Engineer: The surface this antibody Fv covers is a patch of loops and adjoining helix, where leucine, valine, proline and methionine side chains lie among charged residues and exposed backbone. It belongs to phosphoribosylformylglycinamidine synthase subunit PurS from Chitinophagaceae.

The target sequence is: MTYTVQVKVMPLKELLDPQGKAVMGGLQNLGLGNIQDVRVGKNITLQVEANTPDQAKAIAEEASKKLLANPVMEYFEVVIS

The starting design is: VH: QVQLVQSGAEVKKPGSSVKVSCKASGGSLSDYYISWVRQAPGQGLEWMGWISPYDGKTNYAQKFQGRVIITADESSNTAYMELNSLKSEDTAVYYCAKIDLGNGSIFGHDETLALDIWGQGTMVTVSS VL: DIVLTQTPLSLPVSLGDQASISCRSSQSLDDGPGNIYLHWYLQKPGQSPKLLIYKVSNRDSGVPDRFSGSGSGTDFTLKISRVEAEDLGVYFCSQVQRSLRTTFGAGTKLELK

Here is the predicted structure of the unmutated complex.
């Protein structure tokens, strides 16, 4: 059975996000100064063949650890839609 | 090209504090993490911590937690390292250095995270 | 924190020799999407350290091709194919782990016999 799995990848909360900083500066230049912080991540959609939702989640977690997230700078969350 | 210029040598007594400055030129300090690394005479390199000058977030090596305070002043483009309760074993050259964050990639890993630009070093001597 | 052990601590050479320096980590650095943040620095006498090799095997700009880095897991090596006078100094390996926490090896002094 094929499951749709979402993997959210974000910069570690204690680390500077250069892309978020650049986006925040752009928004402030457009007059949106009420925005106090911007953090930019990726949402990665997987189609996973598995027998159960829990198995699909485990496969996506393995993929995240091996490829989709850089553990030095990022964290991930796996969500089954 | 970013350059890091540090304050001059200091002689301190045990129990006092030292504050070393690290001024960036050729770029905005707020774009970089600044690490502090020390080297006792004839010894190796010892990482003390880093700061993000943009938002003031810091991370300290456990050995220095509670004694080191790393700060930054965006208006002067300068980072600072303050080490308190000095002992003779704190005699060392103190370096600031920039962490290379790369250009950002969605899946590629173009960041090196190496210390690619170093200050000239500041000798701090602790003697009675 | 991850401990880096360099061997030898002192490496006497003649100019033109091949030199090899080892860096061993207390736990595997091969962790996740293939990025190993293992770096080499050279500190010449009276100077600040300078980046030489980043991410195991990549030479920094201006570094001659006689320098090469290799390794994986816990074992890493810096080689100099033909030592020149400007190569003398202390070589440090370094690693960067989660949250950009950094450690250094103790250093290897490359010096003339």
């Amino acid at each position: 059975m094929t499951y749709t799995v979402q993997v959210k990848v974000m910069p570690l909360k204690e680390l500077l996000d250069p892309q978020g900083k650049a986006v925040m500066g752009g928004l402030q230049n457009l007059g949106l100064g009420n925005i106090q912080d911007v953090r930019v991540g990726k949402n990665i959609t997987l189609q996973v063949e598995a027998n159960t939702p829990d198995q699909a989640k485990a496969i996506a977690e393995e993929a995240s650890k091996k490829l989709l997230a850089n553990p030095v700078m990022e964290y991930f969350e796996v969500v089954i839609s | 090209q970013v350059q890091l210029v540090q304050s001059g040598a200091e002689v301190k007594k045990p129990g006092s504090s030292v504050k070393v400055s690290c001024k960036a030129s050729g770029g905005s300090l707020s774009d970089y993490y600044i690490s502090w690394v020390r080297q006792a005479p004839g010894q190796g390199l010892e990482w003390m911590g880093w700061i993000s000058p943009y938002d003031g977030k810091t991370n300290y090596a456990q050995k220095f937690q509670g004694r080191v305070i790393i700060t930054a002043d965006e208006s002067s483009n300068t980072a600072y390292m303050e080490l308190n309760s000095l002992k003779s074993e704190d005699t060392a050259v103190y370096y600031c250095a920039k962490i290379d964050l790369g250009n950002g990639s969605i899946f590629g890993h173009d960041e090196t995270l190496a210390l690619d630009i170093w200050g000239q070093g500041t000798m701090v001597t602790v003697s009675s | 924190d991850i401990v880096l052990t360099q061997t030898p601590l002192s490496l006497p050479v003649s100019l033109g020799d091949q030199a090899s320096i080892s860096c061993r980590s207390s736990q595997s650095l091969d962790d996740g999407p293939g990025n190993i943040y293992l770096h080499w620095y050279l500190q010449k006498p009276g100077q600040s350290p300078k980046l030489l090799i980043y991410k195991v095997s990549n030479r920094d700009s201006g570094v001659p091709d006689r320098f090469s880095g290799s390794g994986s897991g816990t074992d890493f090596t810096l080689k100099i194919s033909r030592v020149e006078a400007e190569d003398l100094g202390v070589y440090f390996c370094s690693q960067v782990q989660r949250s950009l926490r950094t450690t250094f090896g103790a250093g290897t002094k490359l010096e003339l016999k």

How do they meet?

Analyst: The structures here are computed, so every binding effect is a prediction, not a measurement. Numbering is sequential along each chain. Heavy-chain Tyr33, Trp50 and Tyr54 gather around target Leu15 and Leu16, and heavy-chain Asp31 forms a salt bridge with target Lys21. Light-chain Tyr37, Arg98 and Ser99 hydrogen-bond along the target's Asn70 to Glu74 stretch. This design is the reference until a variant improves on it.

Engineer: Suppose heavy-chain Gly104→Asn / light-chain Ser99→Leu were introduced. What would happen to binding?

Analyst: It would likely improve, and this variant becomes the reference. In CDR-L3, Ser99 hydrogen-bonds to target Glu14. Leucine gives that up but nestles against target Leu12, Glu14 and Leu15, keeping the backbone hydrogen bond to target Val72. Covering those leucines plausibly outweighs the lost polar contact. Heavy-chain Asn104, in CDR-H3, has no steady partner here, though it may contribute.

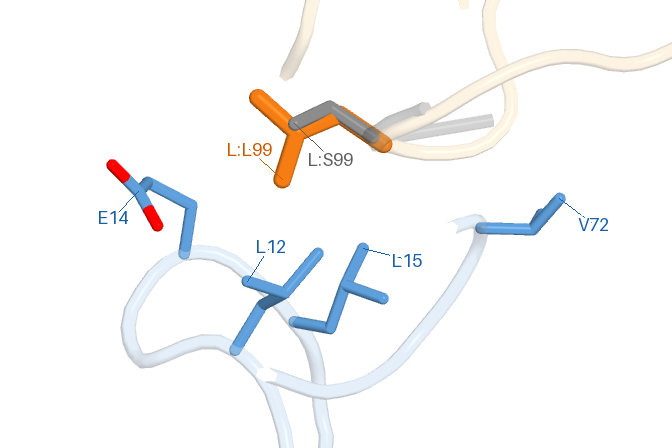
Light-chain Ser99→Leu, with the old side chain gray, the new one orange, and target Leu12, Glu14, Leu15 and Val72 blue. Throughout, dashed lines are the polar contacts of just the one model drawn; the text counts only contacts that most of the models share.

Engineer: So if I introduce heavy-chain Tyr33→Ile / Tyr54→Arg, does binding go down?

Analyst: Yes, it is predicted to drop. Tyr33 in CDR-H1 hydrogen-bonds to the backbone of target Leu16, and Tyr54 in CDR-H2 rests against target Leu16 and Lys21. Isoleucine cannot make that bond, and arginine would bring positive charge near a lysine. Either could matter, but the variant has no reliable pose to inspect.

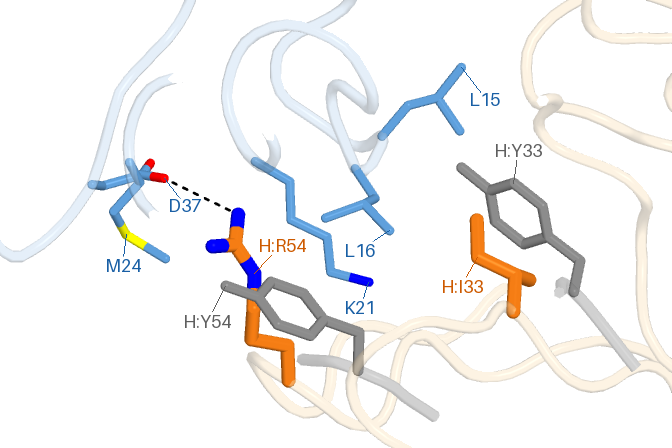
Heavy-chain Tyr33→Ile / Tyr54→Arg with target Leu15, Leu16, Lys21, Met24 and Asp37.

Engineer: Describe the binding consequence of heavy-chain Ser52→Trp / light-chain Arg98→Gly.

Analyst: A steep predicted decline. Light-chain Arg98 lies against target Leu12 and hydrogen-bonds to the backbone of target Pro71 and Glu74. Glycine removes that whole side chain. Heavy-chain Ser52, in CDR-H2, only grazes target Leu16, and tryptophan may not fit there. With no dependable pose, both explanations remain inferences.

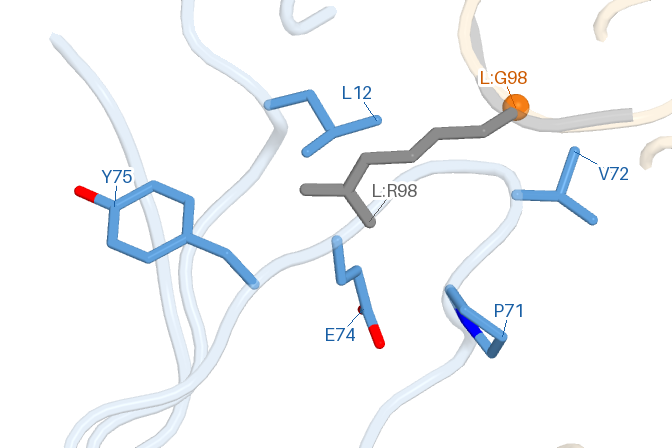
Light-chain Arg98→Gly with target Leu12, Pro71, Val72, Glu74 and Tyr75.

Engineer: Suppose the binder carried light-chain Leu99→Val / Leu100→Met. What would happen?

Analyst: Binding would probably weaken. Valine keeps the contact with target Glu14 and the backbone bond to Val72, but no longer reaches target Leu12 or Leu15. Methionine touches Leu15 as its predecessor does, while light-chain Arg98 loses its bond to target Glu74. Valine seems too short for this hydrophobic patch, although methionine may share the blame.

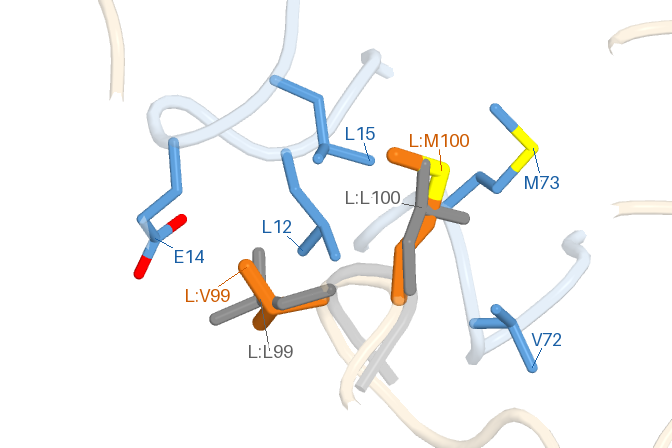
Light-chain Leu99→Val / Leu100→Met with target Leu12, Glu14, Leu15, Val72 and Met73.

Engineer: If I introduce heavy-chain Trp50→His / Phe107→Thr, does binding go down?

Analyst: Yes, modelled binding falls. Trp50 in CDR-H2 covers target Leu15, whereas the smaller, more polar histidine finds no lasting contact. Position 107 in CDR-H3 goes from no steady partner to brushing target Gln19. The pose also shifts: heavy-chain Tyr54 leaves target Lys21 for Leu15 and Asp37, and heavy-chain Lys57 comes off target Glu14 and Leu15. The large ring may help hold this loop in place.

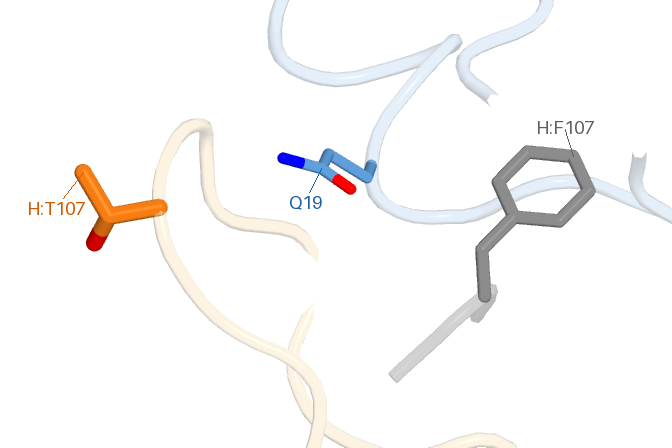
Heavy-chain Phe107→Thr near target Gln19, with the old binder laid onto the new pose.

Engineer: Sum up the effect of light-chain Val96→Thr / Arg98→Tyr.

Analyst: A large decline in predicted binding. Val96 in CDR-L3 makes only glancing contact with target Val72, and threonine adds polarity there. Tyrosine is unlikely to reproduce arginine's hydrogen bonds to the backbone of target Pro71 and Glu74. No trustworthy pose emerges, but both variants lacking Arg98 fare badly, which suggests it matters.

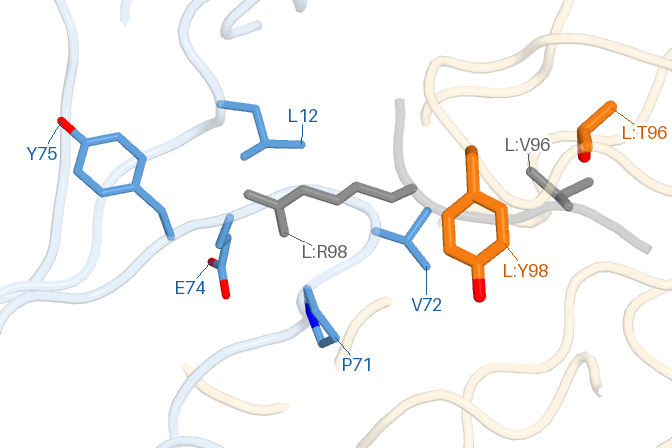
Light-chain Val96→Thr / Arg98→Tyr with target Leu12, Pro71, Val72, Glu74 and Tyr75.

Engineer: What would happen to binding with heavy-chain Tyr54→Ser / Leu113→Met?

Analyst: It would probably weaken. Serine lacks the ring that spans target Leu16 and Lys21. In CDR-H3, Leu113 sits against target Met73, and the more flexible methionine might fit less snugly. The variant's pose is uncertain, so lost packing is only a likely explanation.

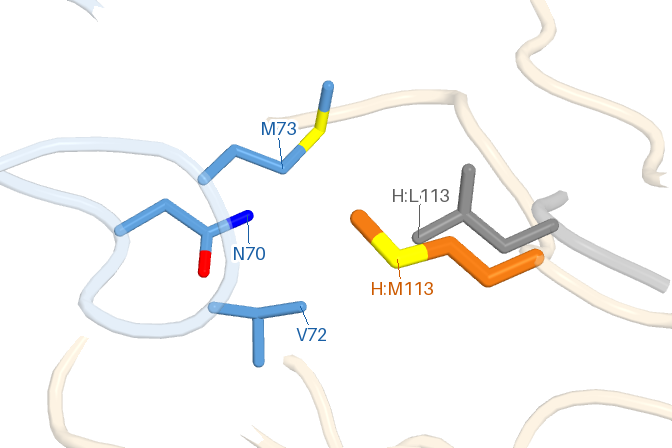
Heavy-chain Leu113→Met with target Asn70, Val72 and Met73.

Engineer: So if I introduce heavy-chain Ile106→Lys / light-chain Val96→Arg, does binding go down?

Analyst: Yes, it is expected to drop sharply. Heavy-chain Ile106 in CDR-H3 has no steady target contact, and light-chain Val96 only skims target Val72, so their contacts explain little. The variant cannot be placed with confidence. Long, charged side chains may disturb the binder's loops or sit poorly beside this hydrophobic stretch.

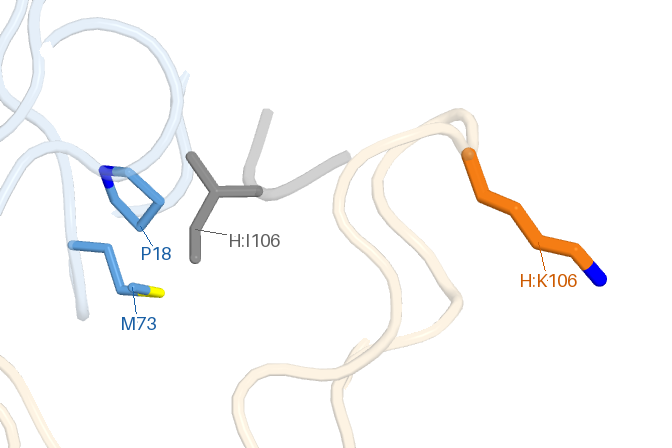
Heavy-chain Ile106→Lys with target Pro18 and Met73, the variant laid onto the earlier design's pose.

Engineer: Briefly, what is the consequence of heavy-chain Tyr33→Thr / light-chain Gly34→Ser?

Analyst: Essentially none is predicted, and the reference stays. Threonine loses the backbone bond to target Leu16, and light-chain position 34 in CDR-L1 has no steady contact either way. Heavy-chain Tyr54, Leu101 and Ile106 pick up target Met24, Leu16 and Ala22 respectively, while heavy-chain Lys57 leaves target Leu15. The tyrosine appears dispensable, perhaps because the new packing compensates.

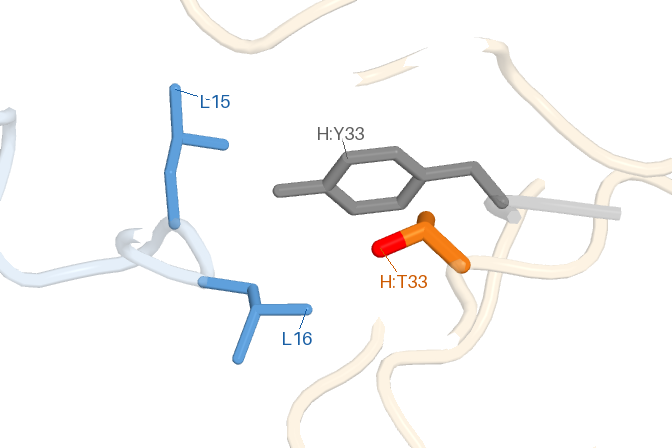
Heavy-chain Tyr33→Thr with target Leu15 and Leu16.

Engineer: Suppose heavy-chain Tyr33→Leu / Leu101→Tyr were introduced. What would binding do?

Analyst: It would likely improve, making this the new reference. Position 33 loses its bond to the backbone of target Leu16, but Tyr101 in CDR-H3 now supplies one. Its ring also lies against target Leu16, Pro18 and Met73, where the old leucine has no steady contact. Tyrosine seems to suit a site that offers both backbone and hydrophobic surface, and the smaller residue at 33 may make room for it.

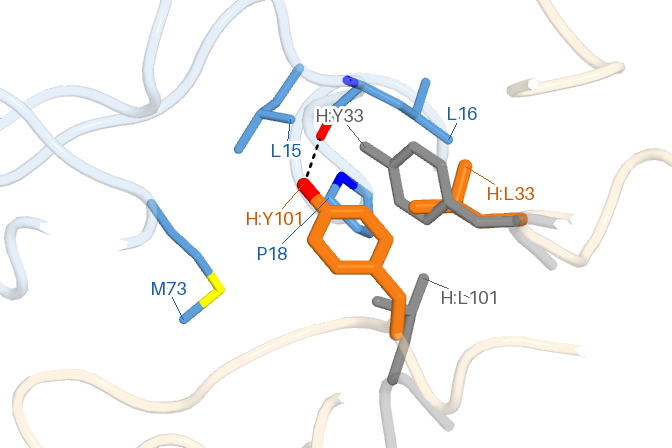
Heavy-chain Tyr33→Leu / Leu101→Tyr with target Leu15, Leu16, Pro18 and Met73.

Engineer: If I introduce heavy-chain Tyr54→Trp / Lys57→Phe, does binding go down?

Analyst: Yes, in the prediction it does. Tryptophan keeps target Leu16 and Lys21 and adds Met24. Lys57 in CDR-H2 lies along target Glu14 and Leu15, while phenylalanine retains only Glu14. Losing that leucine contact and a positive charge beside the glutamate may cost more than the larger ring gains.

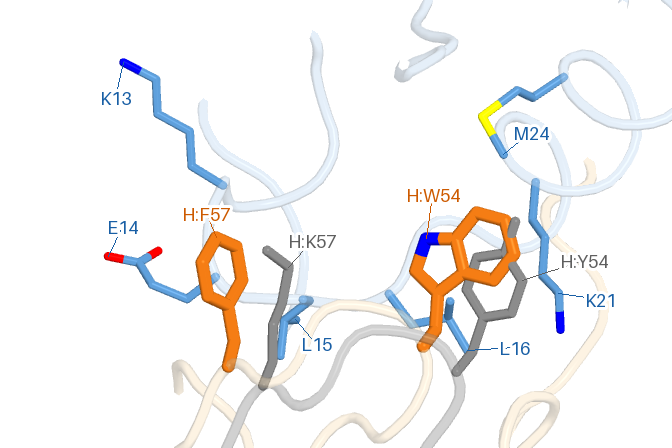
Heavy-chain Tyr54→Trp / Lys57→Phe with target Glu14, Leu15, Leu16, Lys21 and Met24.

Engineer: Describe the predicted consequence of heavy-chain Ala114→Gly / light-chain Asp31→Ser.

Analyst: Improvement. Both replacements join the reference. In CDR-L1, serine settles against target Pro71, which aspartate only brushes. Light-chain Asn35 gains contact with target Asn70, while light-chain Pro33 loses target Ala69 and Asn70. A small neutral residue may be easier to accommodate beside proline. Heavy-chain position 114 in CDR-H3 has no steady contact before or after, so any effect there is probably indirect.

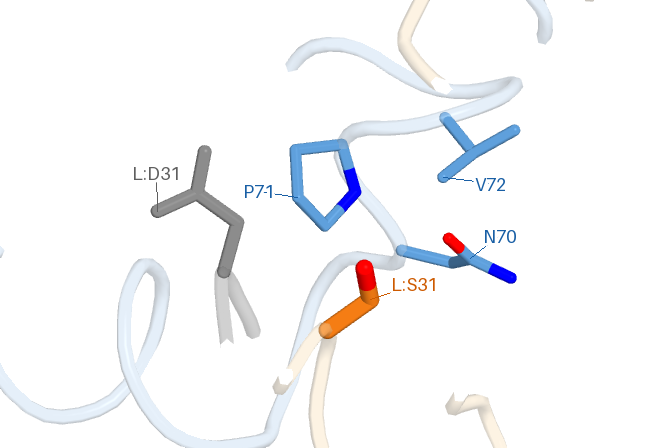
Light-chain Asp31→Ser with target Asn70, Pro71 and Val72.

Engineer: Suppose the binder carried heavy-chain Asn103→Ser / Phe107→Leu. What would happen to binding?

Analyst: Probably little change at all, so neither is kept. These CDR-H3 positions graze target Pro18 and Gln19 respectively, both before and after. Heavy-chain Glu111 slips off target Met73 with no evident net cost, hinting that this contact is worth little.

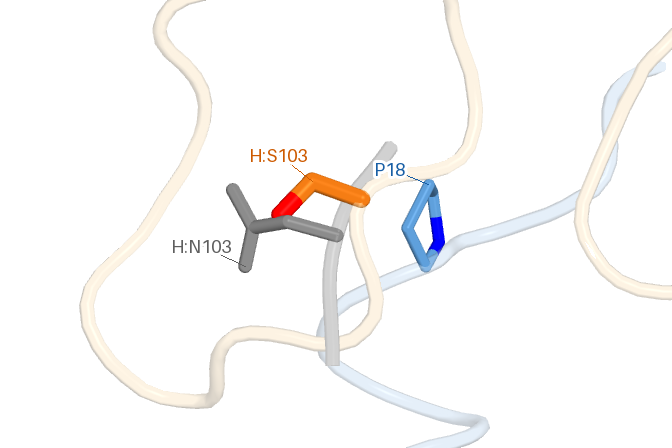
Heavy-chain Asn103→Ser with target Pro18.

Engineer: So with heavy-chain Asp55→Met / light-chain Val96→Tyr, does binding go down?

Analyst: Yes, computed binding falls a long way. In CDR-H2, methionine reaches target Leu15 and Leu16, where aspartate only skims Leu16. Light-chain position 96 still just brushes target Val72. Heavy-chain Lys57 and Glu111 lose target Leu15 and Met73 respectively, which hardly explains so large a fall. Each variant replacing Val96 fares badly, so it may support the loop's shape, though it never changes alone.

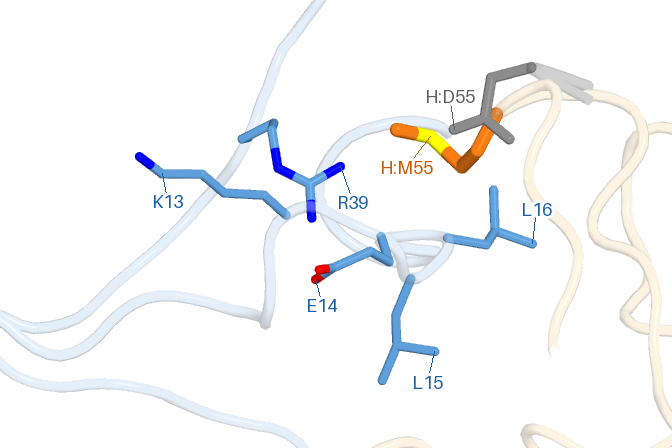
Heavy-chain Asp55→Met with target Lys13, Glu14, Leu15, Leu16 and Arg39, the old binder laid onto the new pose.

Engineer: Give me a verdict on the expected effect of heavy-chain Glu111→Ala / Leu115→Phe.

Analyst: Improvement. This becomes the reference. Alanine gives up the glutamate's contact with target Met73, and position 115 has no steady partner with either side chain. The gains lie elsewhere in CDR-H3: heavy-chain Asn103 closes onto target Pro18, and heavy-chain Phe107 onto target Lys42. Removing a charge beside methionine may help, or the pair may reshape the loop.

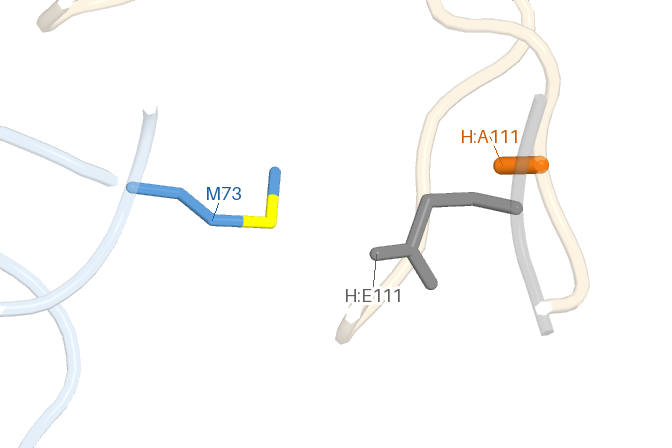
Heavy-chain Glu111→Ala with target Met73.

Engineer: Suppose heavy-chain Tyr101→Trp / light-chain Pro33→Leu were introduced. What then?

Analyst: Binding would probably weaken greatly. Tryptophan still covers target Leu16, Pro18 and Met73 but loses the bond to the Leu16 backbone. In CDR-L1, leucine trades proline's packing against target Leu67 for a backbone hydrogen bond. Heavy-chain Ile106 gains target Gln19, Ala22 and Val23, while heavy-chain Asn103 and Phe107 come off target Pro18 and Lys42. The tyrosine's hydroxyl, the proline's rigidity or both seem to outweigh the new contacts.

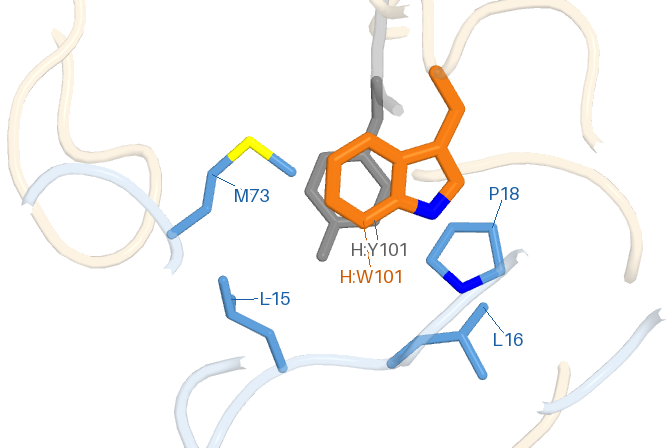
Heavy-chain Tyr101→Trp with target Leu15, Leu16, Pro18 and Met73.

Engineer: If I introduce light-chain Ser31→Asp / Gln97→Glu, does binding go down?

Analyst: Yes, a drop is predicted. Aspartate keeps the contact with target Pro71, and position 97 in CDR-L3 still grazes target Val72, although heavy-chain Asn103 loses its packing with target Pro18. With local contacts unchanged, the cost may come from placing negative charges beside a nonpolar surface.

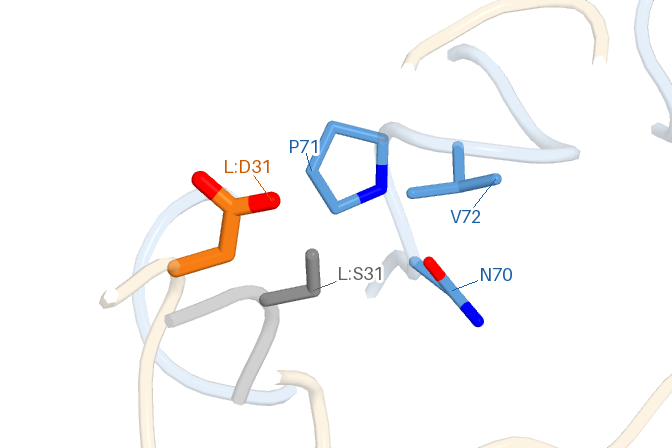
Light-chain Ser31→Asp with target Asn70, Pro71 and Val72.

Engineer: Which design comes out best overall?

Analyst: The one with heavy-chain Tyr33→Leu / Leu101→Tyr / Gly104→Asn / Glu111→Ala / Ala114→Gly / Leu115→Phe and light-chain Asp31→Ser / Ser99→Leu. It is predicted to bind far better than the start, and its interface is modelled with confidence.

Its sequence is: VH: QVQLVQSGAEVKKPGSSVKVSCKASGGSLSDYLISWVRQAPGQGLEWMGWISPYDGKTNYAQKFQGRVIITADESSNTAYMELNSLKSEDTAVYYCAKIDYGNNSIFGHDATLGFDIWGQGTMVTVSS VL: DIVLTQTPLSLPVSLGDQASISCRSSQSLDSGPGNIYLHWYLQKPGQSPKLLIYKVSNRDSGVPDRFSGSGSGTDFTLKISRVEAEDLGVYFCSQVQRLLRTTFGAGTKLELK

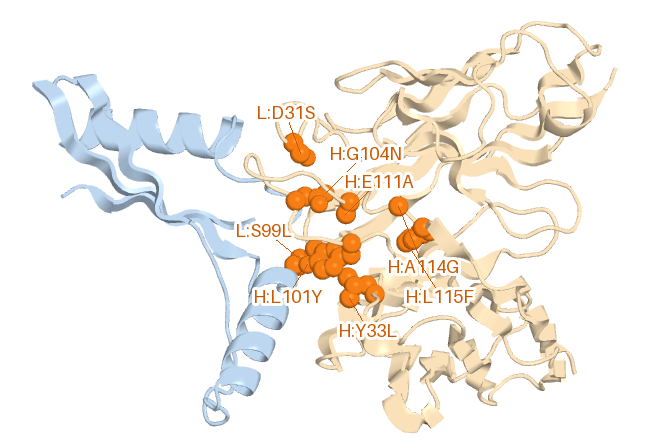
The whole final complex, with the target pale blue, the binder pale orange and side chains that differ from the start as orange spheres.

Engineer: What does this target want from a binder?

Analyst: The predictions favor hydrophobic cover combined with hydrogen bonds to the target's backbone, though paired replacements leave individual credit uncertain. On the heavy chain, they favor tyrosine at 101 for target Leu16, Pro18 and Met73, with Trp50, Tyr54 and Lys57 along target Glu14 to Leu16. Heavy-chain Asp31 keeps its salt bridge to target Lys21. In the final model, heavy-chain Asn103 hydrogen-bonds to target Asp17 and Gln19, heavy-chain Phe107 covers target Lys42 and Ile44, and heavy-chain Asn104 and Leu113 meet target Met73.

On the light chain, they favor arginine at 98 for the backbone of target Pro71 and Glu74, leucine at 99 to reach target Leu12 and Leu15, a small neutral residue at 31, and valine retained at 96. They disfavor added charge near target Pro71 to Met73, shorter side chains over the target's leucines, and extra bulk that comes at the expense of a polar contact.